# Refining a minibinder against a cyanobacterial anti-sigma factor antagonist

The starting design is a 66-residue helical minibinder that rests against a helix and neighboring loops of its target, an anti-sigma factor antagonist from Cyanophyceae. Every structure and binding outcome here comes from computation, not experiment.

Target sequence: MDFKLRIRTAETPQGQKLAIVPLEGRFDAKAASEVRQLLQQVLDFGYHNLLIDMSAVTFMDSSGLGVLISALRKCRAAGGNLSLCCVPESVSLVLSLTSMEKVLTCFDDLETGIANFSTASSAR

Starting design: SGLSREELIERLIRVLERNPEYVEELAKIIVENPGLSREEKLEYIERLGEHFPDQRRAFYDYFESN

A model of the two together, with the target as the first chain:
């Protein structure tokens, strides 16, 4: 599937560019390389604020989580941020088990994610 | 949210009862999590074994090899 056709663009409340990236299916080791490449392409196009739409994701493991954490760090290094929305219960459980809900902001729905997207001020 | 370990275990069991195909994958996530102590990992594995007794041996074998 050509997921570049599914990426939407918006602006943060502060008027900064925001990419909305929908994922689908199992976000595991098999999908990790493809998603990593997708997120890198979005960053290379100049989007440093990413909102990952998880609504069609069925499961996520450590490989998927690693891709998201790596992308978050790249966004923050560029002065932006990465957040999730529409996180299914199975994915939410993985975030809680790994304590990554402290690092990855999750919004209940896409509209709330756009309206409340916050650019990180700095990374330490 | 700051769920207690007991609440997190209860949620884990609920998700796995509805999605039994994830049992081994979630057990692996727990065992491989460097943020958990070995005692914490064992607590999760023991609770999983109580609710999924046919897989109890596999959980412990995986825990002991990691």
């Amino acid at each position: 599937m050509d997921f570049k056709l599914r990426i939407r663009t918006a602006e943060t409340p502060q008027g900064q560019k925001l990419a909305i990236v929908p994922l689908e299916g199992r976000f595991d080791a098999k999908a990790a390389s493809e998603v990593r490449q997708l997120l890198q392409q979005v960053l290379d196009f100049g989007y440093h604020n990413l909102l990952i739409d998880m609504s069609a994701v069925t499961f996520m493991d450590s490989s998927g989580l690693g891709v998201l954490i790596s992308a978050l760090r790249k966004c923050r290094a560029a002065g932006g941020n990465l957040s999730l929305c529409c996180v299914p219960e199975s994915v939410s459980l993985v975030l809680s088990l790994t304590s990554m809900e402290k690092v990855l902001t999750c919004f209940d729905d896409l509209e709330t994610g756009i309206a409340n997207f916050s650019t990180a001020s700095s990374a330490r | 949210s700051g769920l207690s370990r007991e609440e997190l275990i209860e949620r884990l069991i609920r998700v796995l009862e509805r999605n039994p195909e994830y049992v081994e994958e979630l057990a692996k996530i727990i065992v491989e999590n460097p943020g958990l102590s070995r005692e914490e990992k064992l607590e999760y594995i023991e609770r999983l074994g109580e609710h999924f007794p046919d897989q109890r041996r596999a959980f412990y074998d995986y825990f002991e090899s990691n």

On binder helix 1, R11, L12 and V15 gather around target L93, with V15 also reaching target E89, while L8 lies against target S96 and L97. On helix 2, Y22, E25 and L26 meet target F59. Binder Y22 also hydrogen-bonds to the backbone of target T58, and E25 forms a salt bridge with target R26. Farther along, binder I29 touches target D61 and V94. Target L97 is flanked by binder I30 and Y44, and its backbone hydrogen-bonds to binder N33.

Each trial mutates the working design, meaning the best binder so far.

## Trial 1: I30V

I30V leaves predicted binding about the same. Valine is one carbon smaller than isoleucine but still reaches target L97 from helix 2, which probably explains the tolerance. The working design keeps I30.

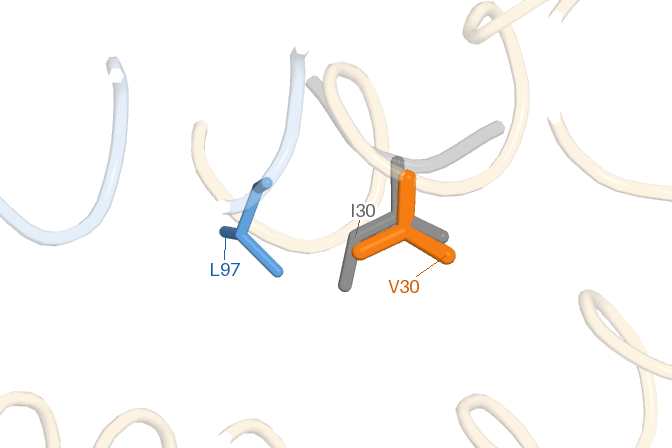
I30V beside target L97, with the old side chain in gray, the new one in orange and the target in blue. These views use one predicted model apiece and draw its polar contacts as dashes; some don't hold up in repeat predictions, and the text doesn't count them.

## Trial 2: L12F and N33S

Together, L12F and N33S are predicted to diminish binding sharply. The variant cannot be placed reliably on the target, so its contacts are unknown. Phenylalanine may crowd target L93, or the shorter serine may miss the backbone of target L97 from its loop. Neither mutation is kept.

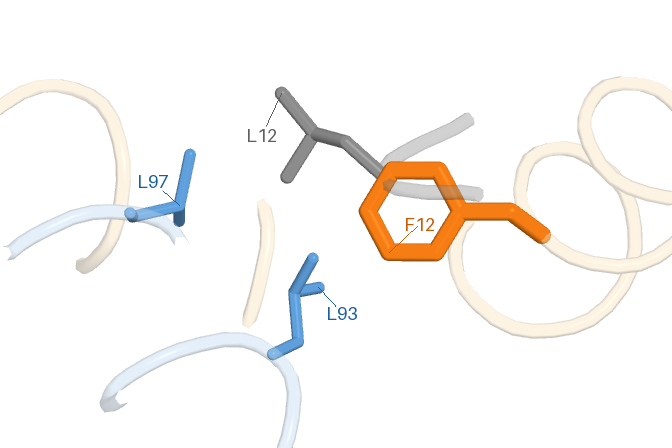
L12F near target L93 and L97, with the variant overlaid on the earlier design's pose.

## Trial 3: L8F and I30R

The variant with L8F and I30R ranks far lower and is discarded. Both original side chains touch target L97, and no dependable binding pose emerges without them. A rigid ring or a positive charge could each disturb this nonpolar patch, but their effects cannot be separated.

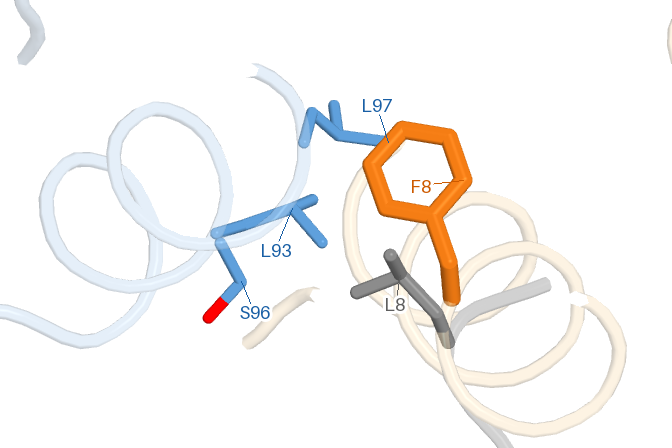
L8F, superimposed on the earlier design's pose, beside target L93, S96 and L97.

## Trial 4: L8M and L26G

Combining L8M with L26G brings a large predicted loss, and both are dropped. How the variant docks is uncertain. Glycine removes the side chain resting on target F59 and tends to destabilize helices, making it a plausible cause, although methionine near target S96 and L97 may contribute.

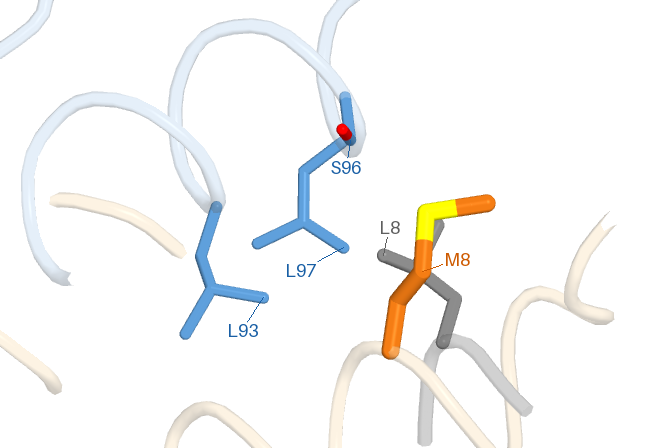
L8M with target L93, S96 and L97.

## Trial 5: L12Y

L12Y is predicted to impair binding severely. Leucine sits against target L93, whereas the tyrosine variant has no trustworthy placement. Alongside trial 2, this suggests that an aromatic ring is too bulky for this spot on helix 1. The starting design remains the working design.

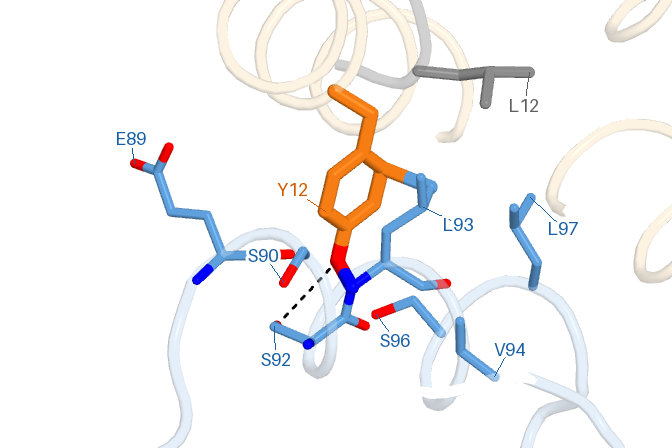
L12Y facing target L93 and its neighbors, including S90, V94 and L97.

## Trial 6: R11K

R11K is predicted to boost binding. Lysine preserves the positive charge and the contact with target L93 while adding a hydrogen bond to target S92. Binder L26 now reaches target L93 too, so the slimmer side chain may let the helices settle more snugly. K11 joins the working design.

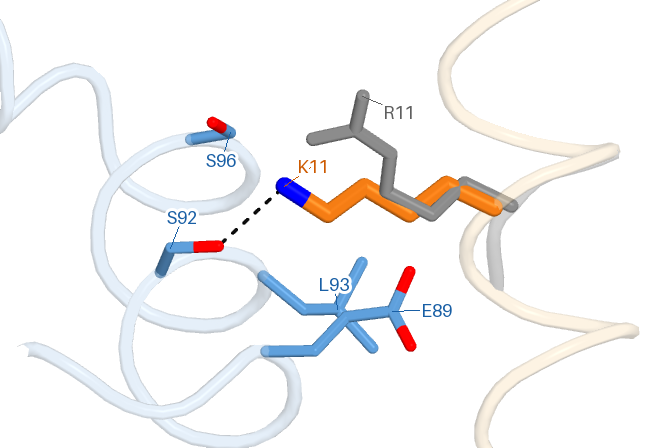
R11K among target E89, S92, L93 and S96.

## Trial 7: E25D

With E25D, the design ranks higher. Aspartate retains both the salt bridge to target R26 and the contact with target F59, and binder I29 now touches that ring as well. Carrying the same charge on a shorter side chain may draw helix 2 toward the target loops. D25 is carried forward with K11.

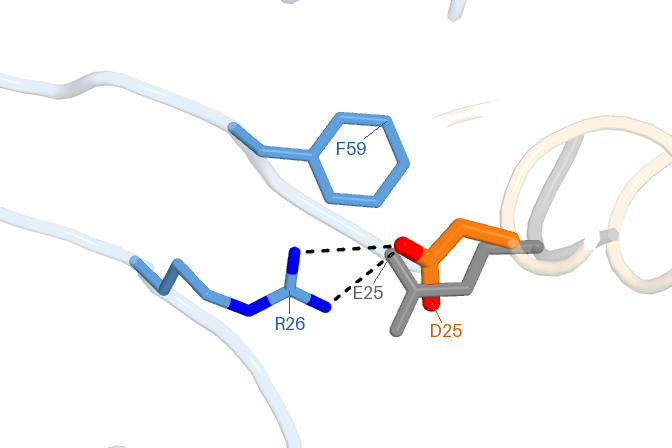
E25D next to target R26 and F59.

## Trial 8: K11R and I29V

K11R with I29V makes little difference to the ranking. Arginine hydrogen-bonds to target S96 as well as S92, while valine holds target D61 and V94 but lets go of F59. Elsewhere, binder E32 gains a hydrogen bond to target S62, binder R14 loses its salt bridge to target E89, and binder V15 parts from target S90. These changes may offset one another. K11 and I29 stay.

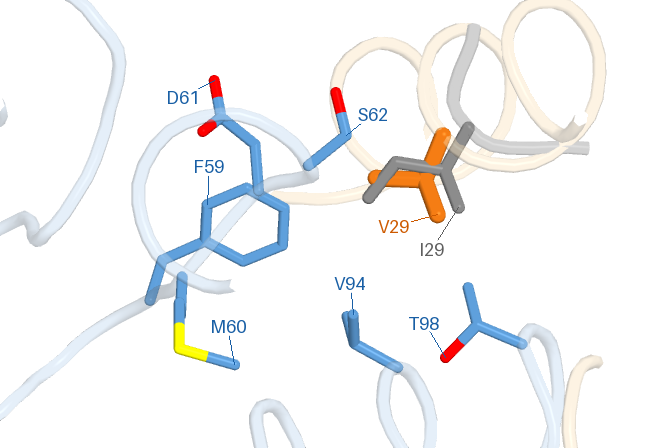
I29V with nearby target residues, including F59, D61, S62 and V94.

## Trial 9: D25W

A large predicted loss follows from D25W. Tryptophan cannot replace aspartate's salt bridge to target R26, and its bulk may be hard to fit beside target F59. Without a reliable pose, both explanations are tentative. D25 remains.

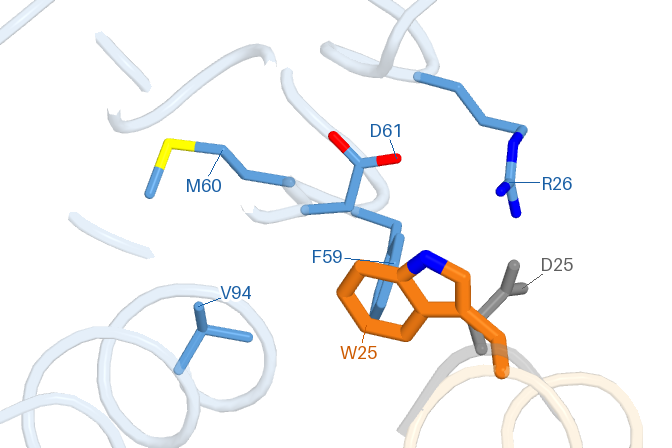
D25W near target R26, F59 and D61, with the variant placed on the earlier design's pose.

## Trial 10: V15I and I30V

The pair V15I and I30V ranks much lower and is set aside. Binder I15 still meets target E89 and L93 but not S90, and V30 no longer stays against target L97. Because I30V alone is tolerated in trial 1, the added bulk at position 15 may be shifting the binder, though this trial does not isolate it.

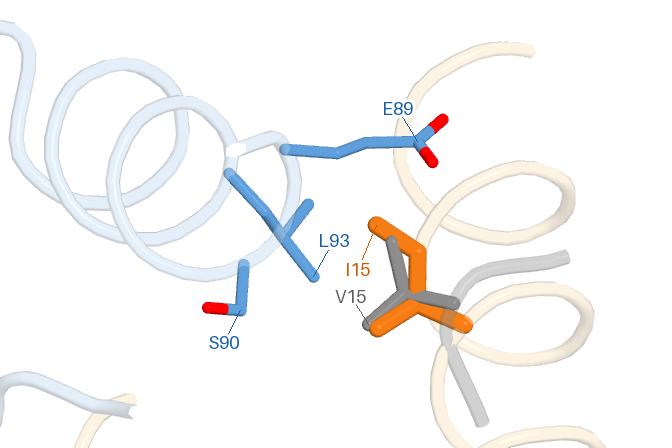
V15I against target E89, S90 and L93.

## Trial 11: I29M

I29M is predicted to diminish binding greatly. Methionine keeps target V94 but trades F59 and D61 for L97, which binder L8 also picks up. A compact, branched side chain seems to suit the space beside the target loop better than a long, flexible one. The working design retains I29.

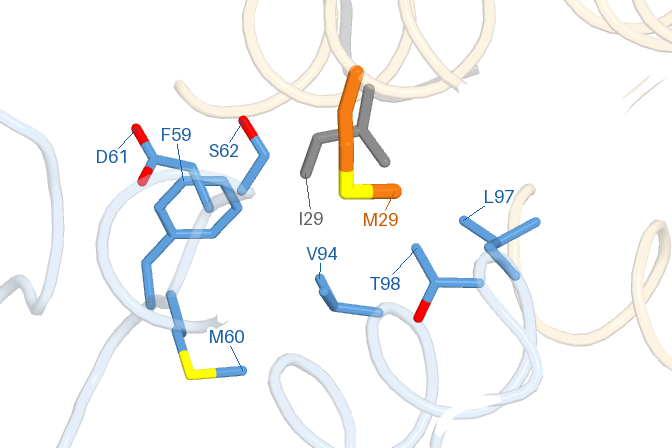
I29M amid target residues including F59, D61, V94 and L97.

## Trial 12: Y22L and D25Y

Introducing Y22L and D25Y gives a steep predicted loss, so neither is adopted. Binder L22 touches target F59 but gives up target S90 and the hydrogen bond to the T58 backbone. Binder Y25 lies against target F59 and R26, with a hydrogen bond to R26 in place of the salt bridge. Binder L26 and I29 both leave target F59, and I29 gains target L97. The missing charge pair and looser packing could explain the result, but the mutations are not separated here.

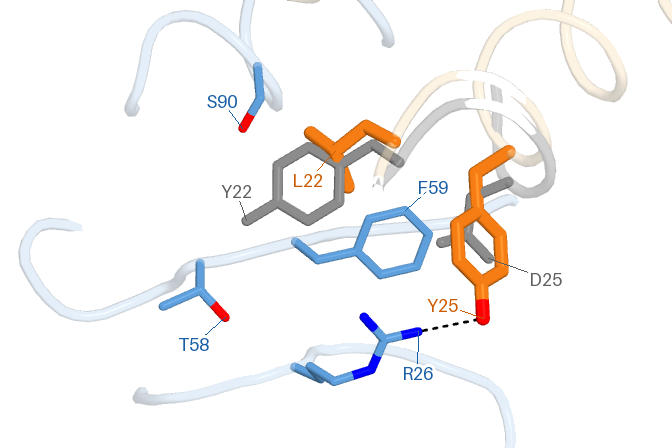
Y22L and D25Y with target R26, T58, F59 and S90.

## Trial 13: G2M and Y22L

G2M and Y22L together are predicted to improve binding, and both enter the working design. In the binder's N-terminal loop, methionine reaches target K102, where glycine had no lasting contact. Binder L22 again keeps target F59 while losing T58 and S90, and binder I29 moves from target F59 to L97.

Methionine may benefit from lying along lysine's hydrocarbon stem, but neither mutation can take the credit alone. The result does point to D25Y as the likelier problem in trial 12.

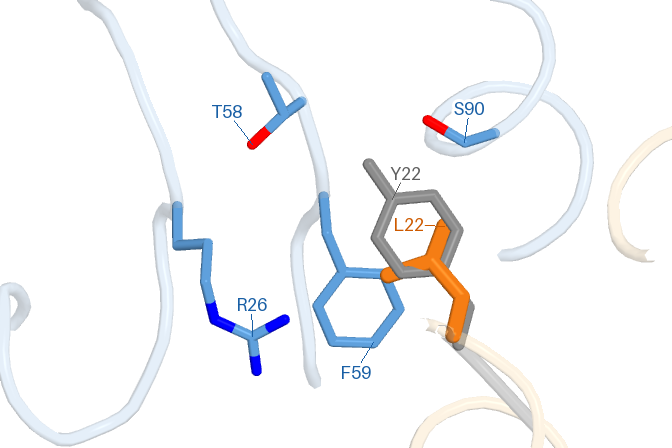
Y22L alongside target R26, T58, F59 and S90.

## Trial 14: V15I and R18K

V15I plus R18K ranks lower. On helix 1, I15 maintains valine's contacts with target E89, S90 and L93, but K18 only grazes target E89, where arginine formed a salt bridge. Lysine's shorter reach is a plausible cause, although V15I also features in the predicted loss of trial 10. V15 and R18 stay.

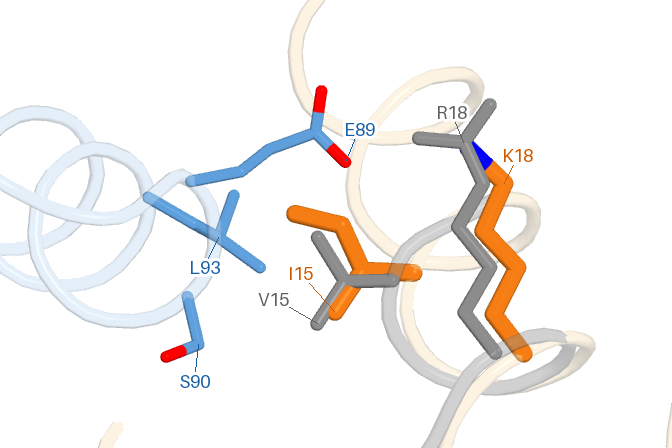
V15I and R18K near target E89, S90 and L93.

## Trial 15: I29V

Predicted binding is essentially unchanged by I29V. Valine remains against target D61 and exchanges L97 for F59 and V94, apparently an even trade between similar branched side chains. The working design keeps isoleucine.

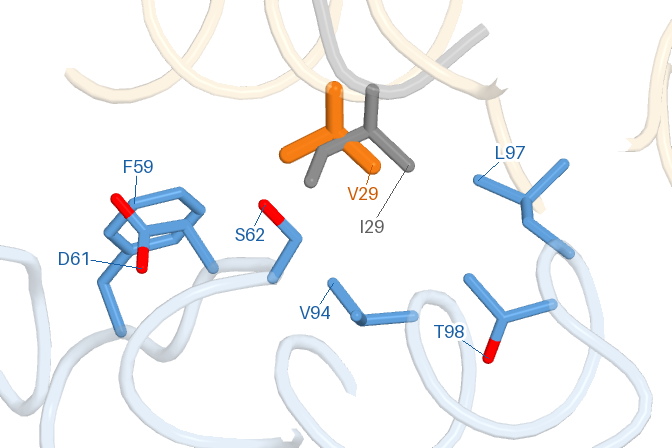
I29V with target residues including F59, D61, V94 and L97.

## Trial 16: I29V and G35A

The combination of I29V and G35A ranks about level with the working design and is not kept. Binder V29 touches target F59 and D61, releasing L97. Loop position 35 makes no persistent target contact as either glycine or alanine, consistent with an added methyl group mattering little.

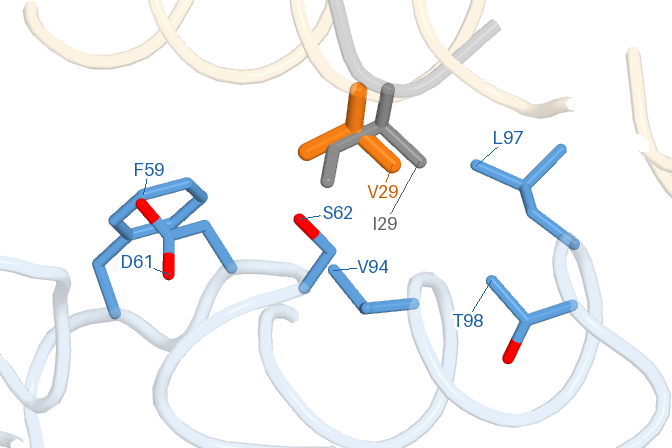
I29V in the neighborhood of target F59, D61, V94 and L97.

## The final design

The best design is the one from trial 13. It carries G2M, R11K, Y22L and E25D, ranks far higher than the start, and has a confidently predicted interface.

Final design: SMLSREELIEKLIRVLERNPELVEDLAKIIVENPGLSREEKLEYIERLGEHFPDQRRAFYDYFESN

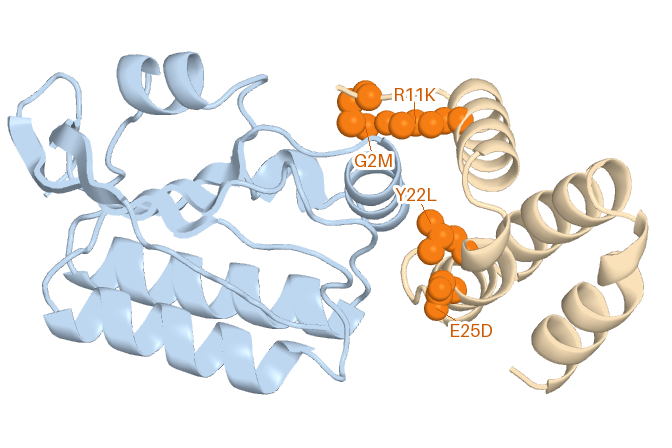
The final complex, with the target in pale blue, the binder in pale orange and side chains that differ from the start as orange spheres.

## What this target wants from a binder

The predictions favor a mostly aliphatic core: binder L12, V15 and L26 around target L93, binder L22 and L26 on target F59, and binder I29 and I30, joined by Y44, on target L97. Position 29 accepts either isoleucine or valine.

Around that core, they favor polar groups with suitable reach. Binder D25 pairs with target R26, binder K11 hydrogen-bonds to target S92, and binder R14 and R18 form salt bridges with target E89. Binder N33 holds the backbone of target L97. Methionine at binder position 2, against target K102, is favored in combination with L22.

The predictions argue against aromatic rings at binder positions 12 and 25, and against methionine at 29. Glycine at 26, arginine at 30, isoleucine at 15, lysine at 18, serine at 33 and phenylalanine or methionine at 8 also warrant caution, though that evidence comes only from paired mutations.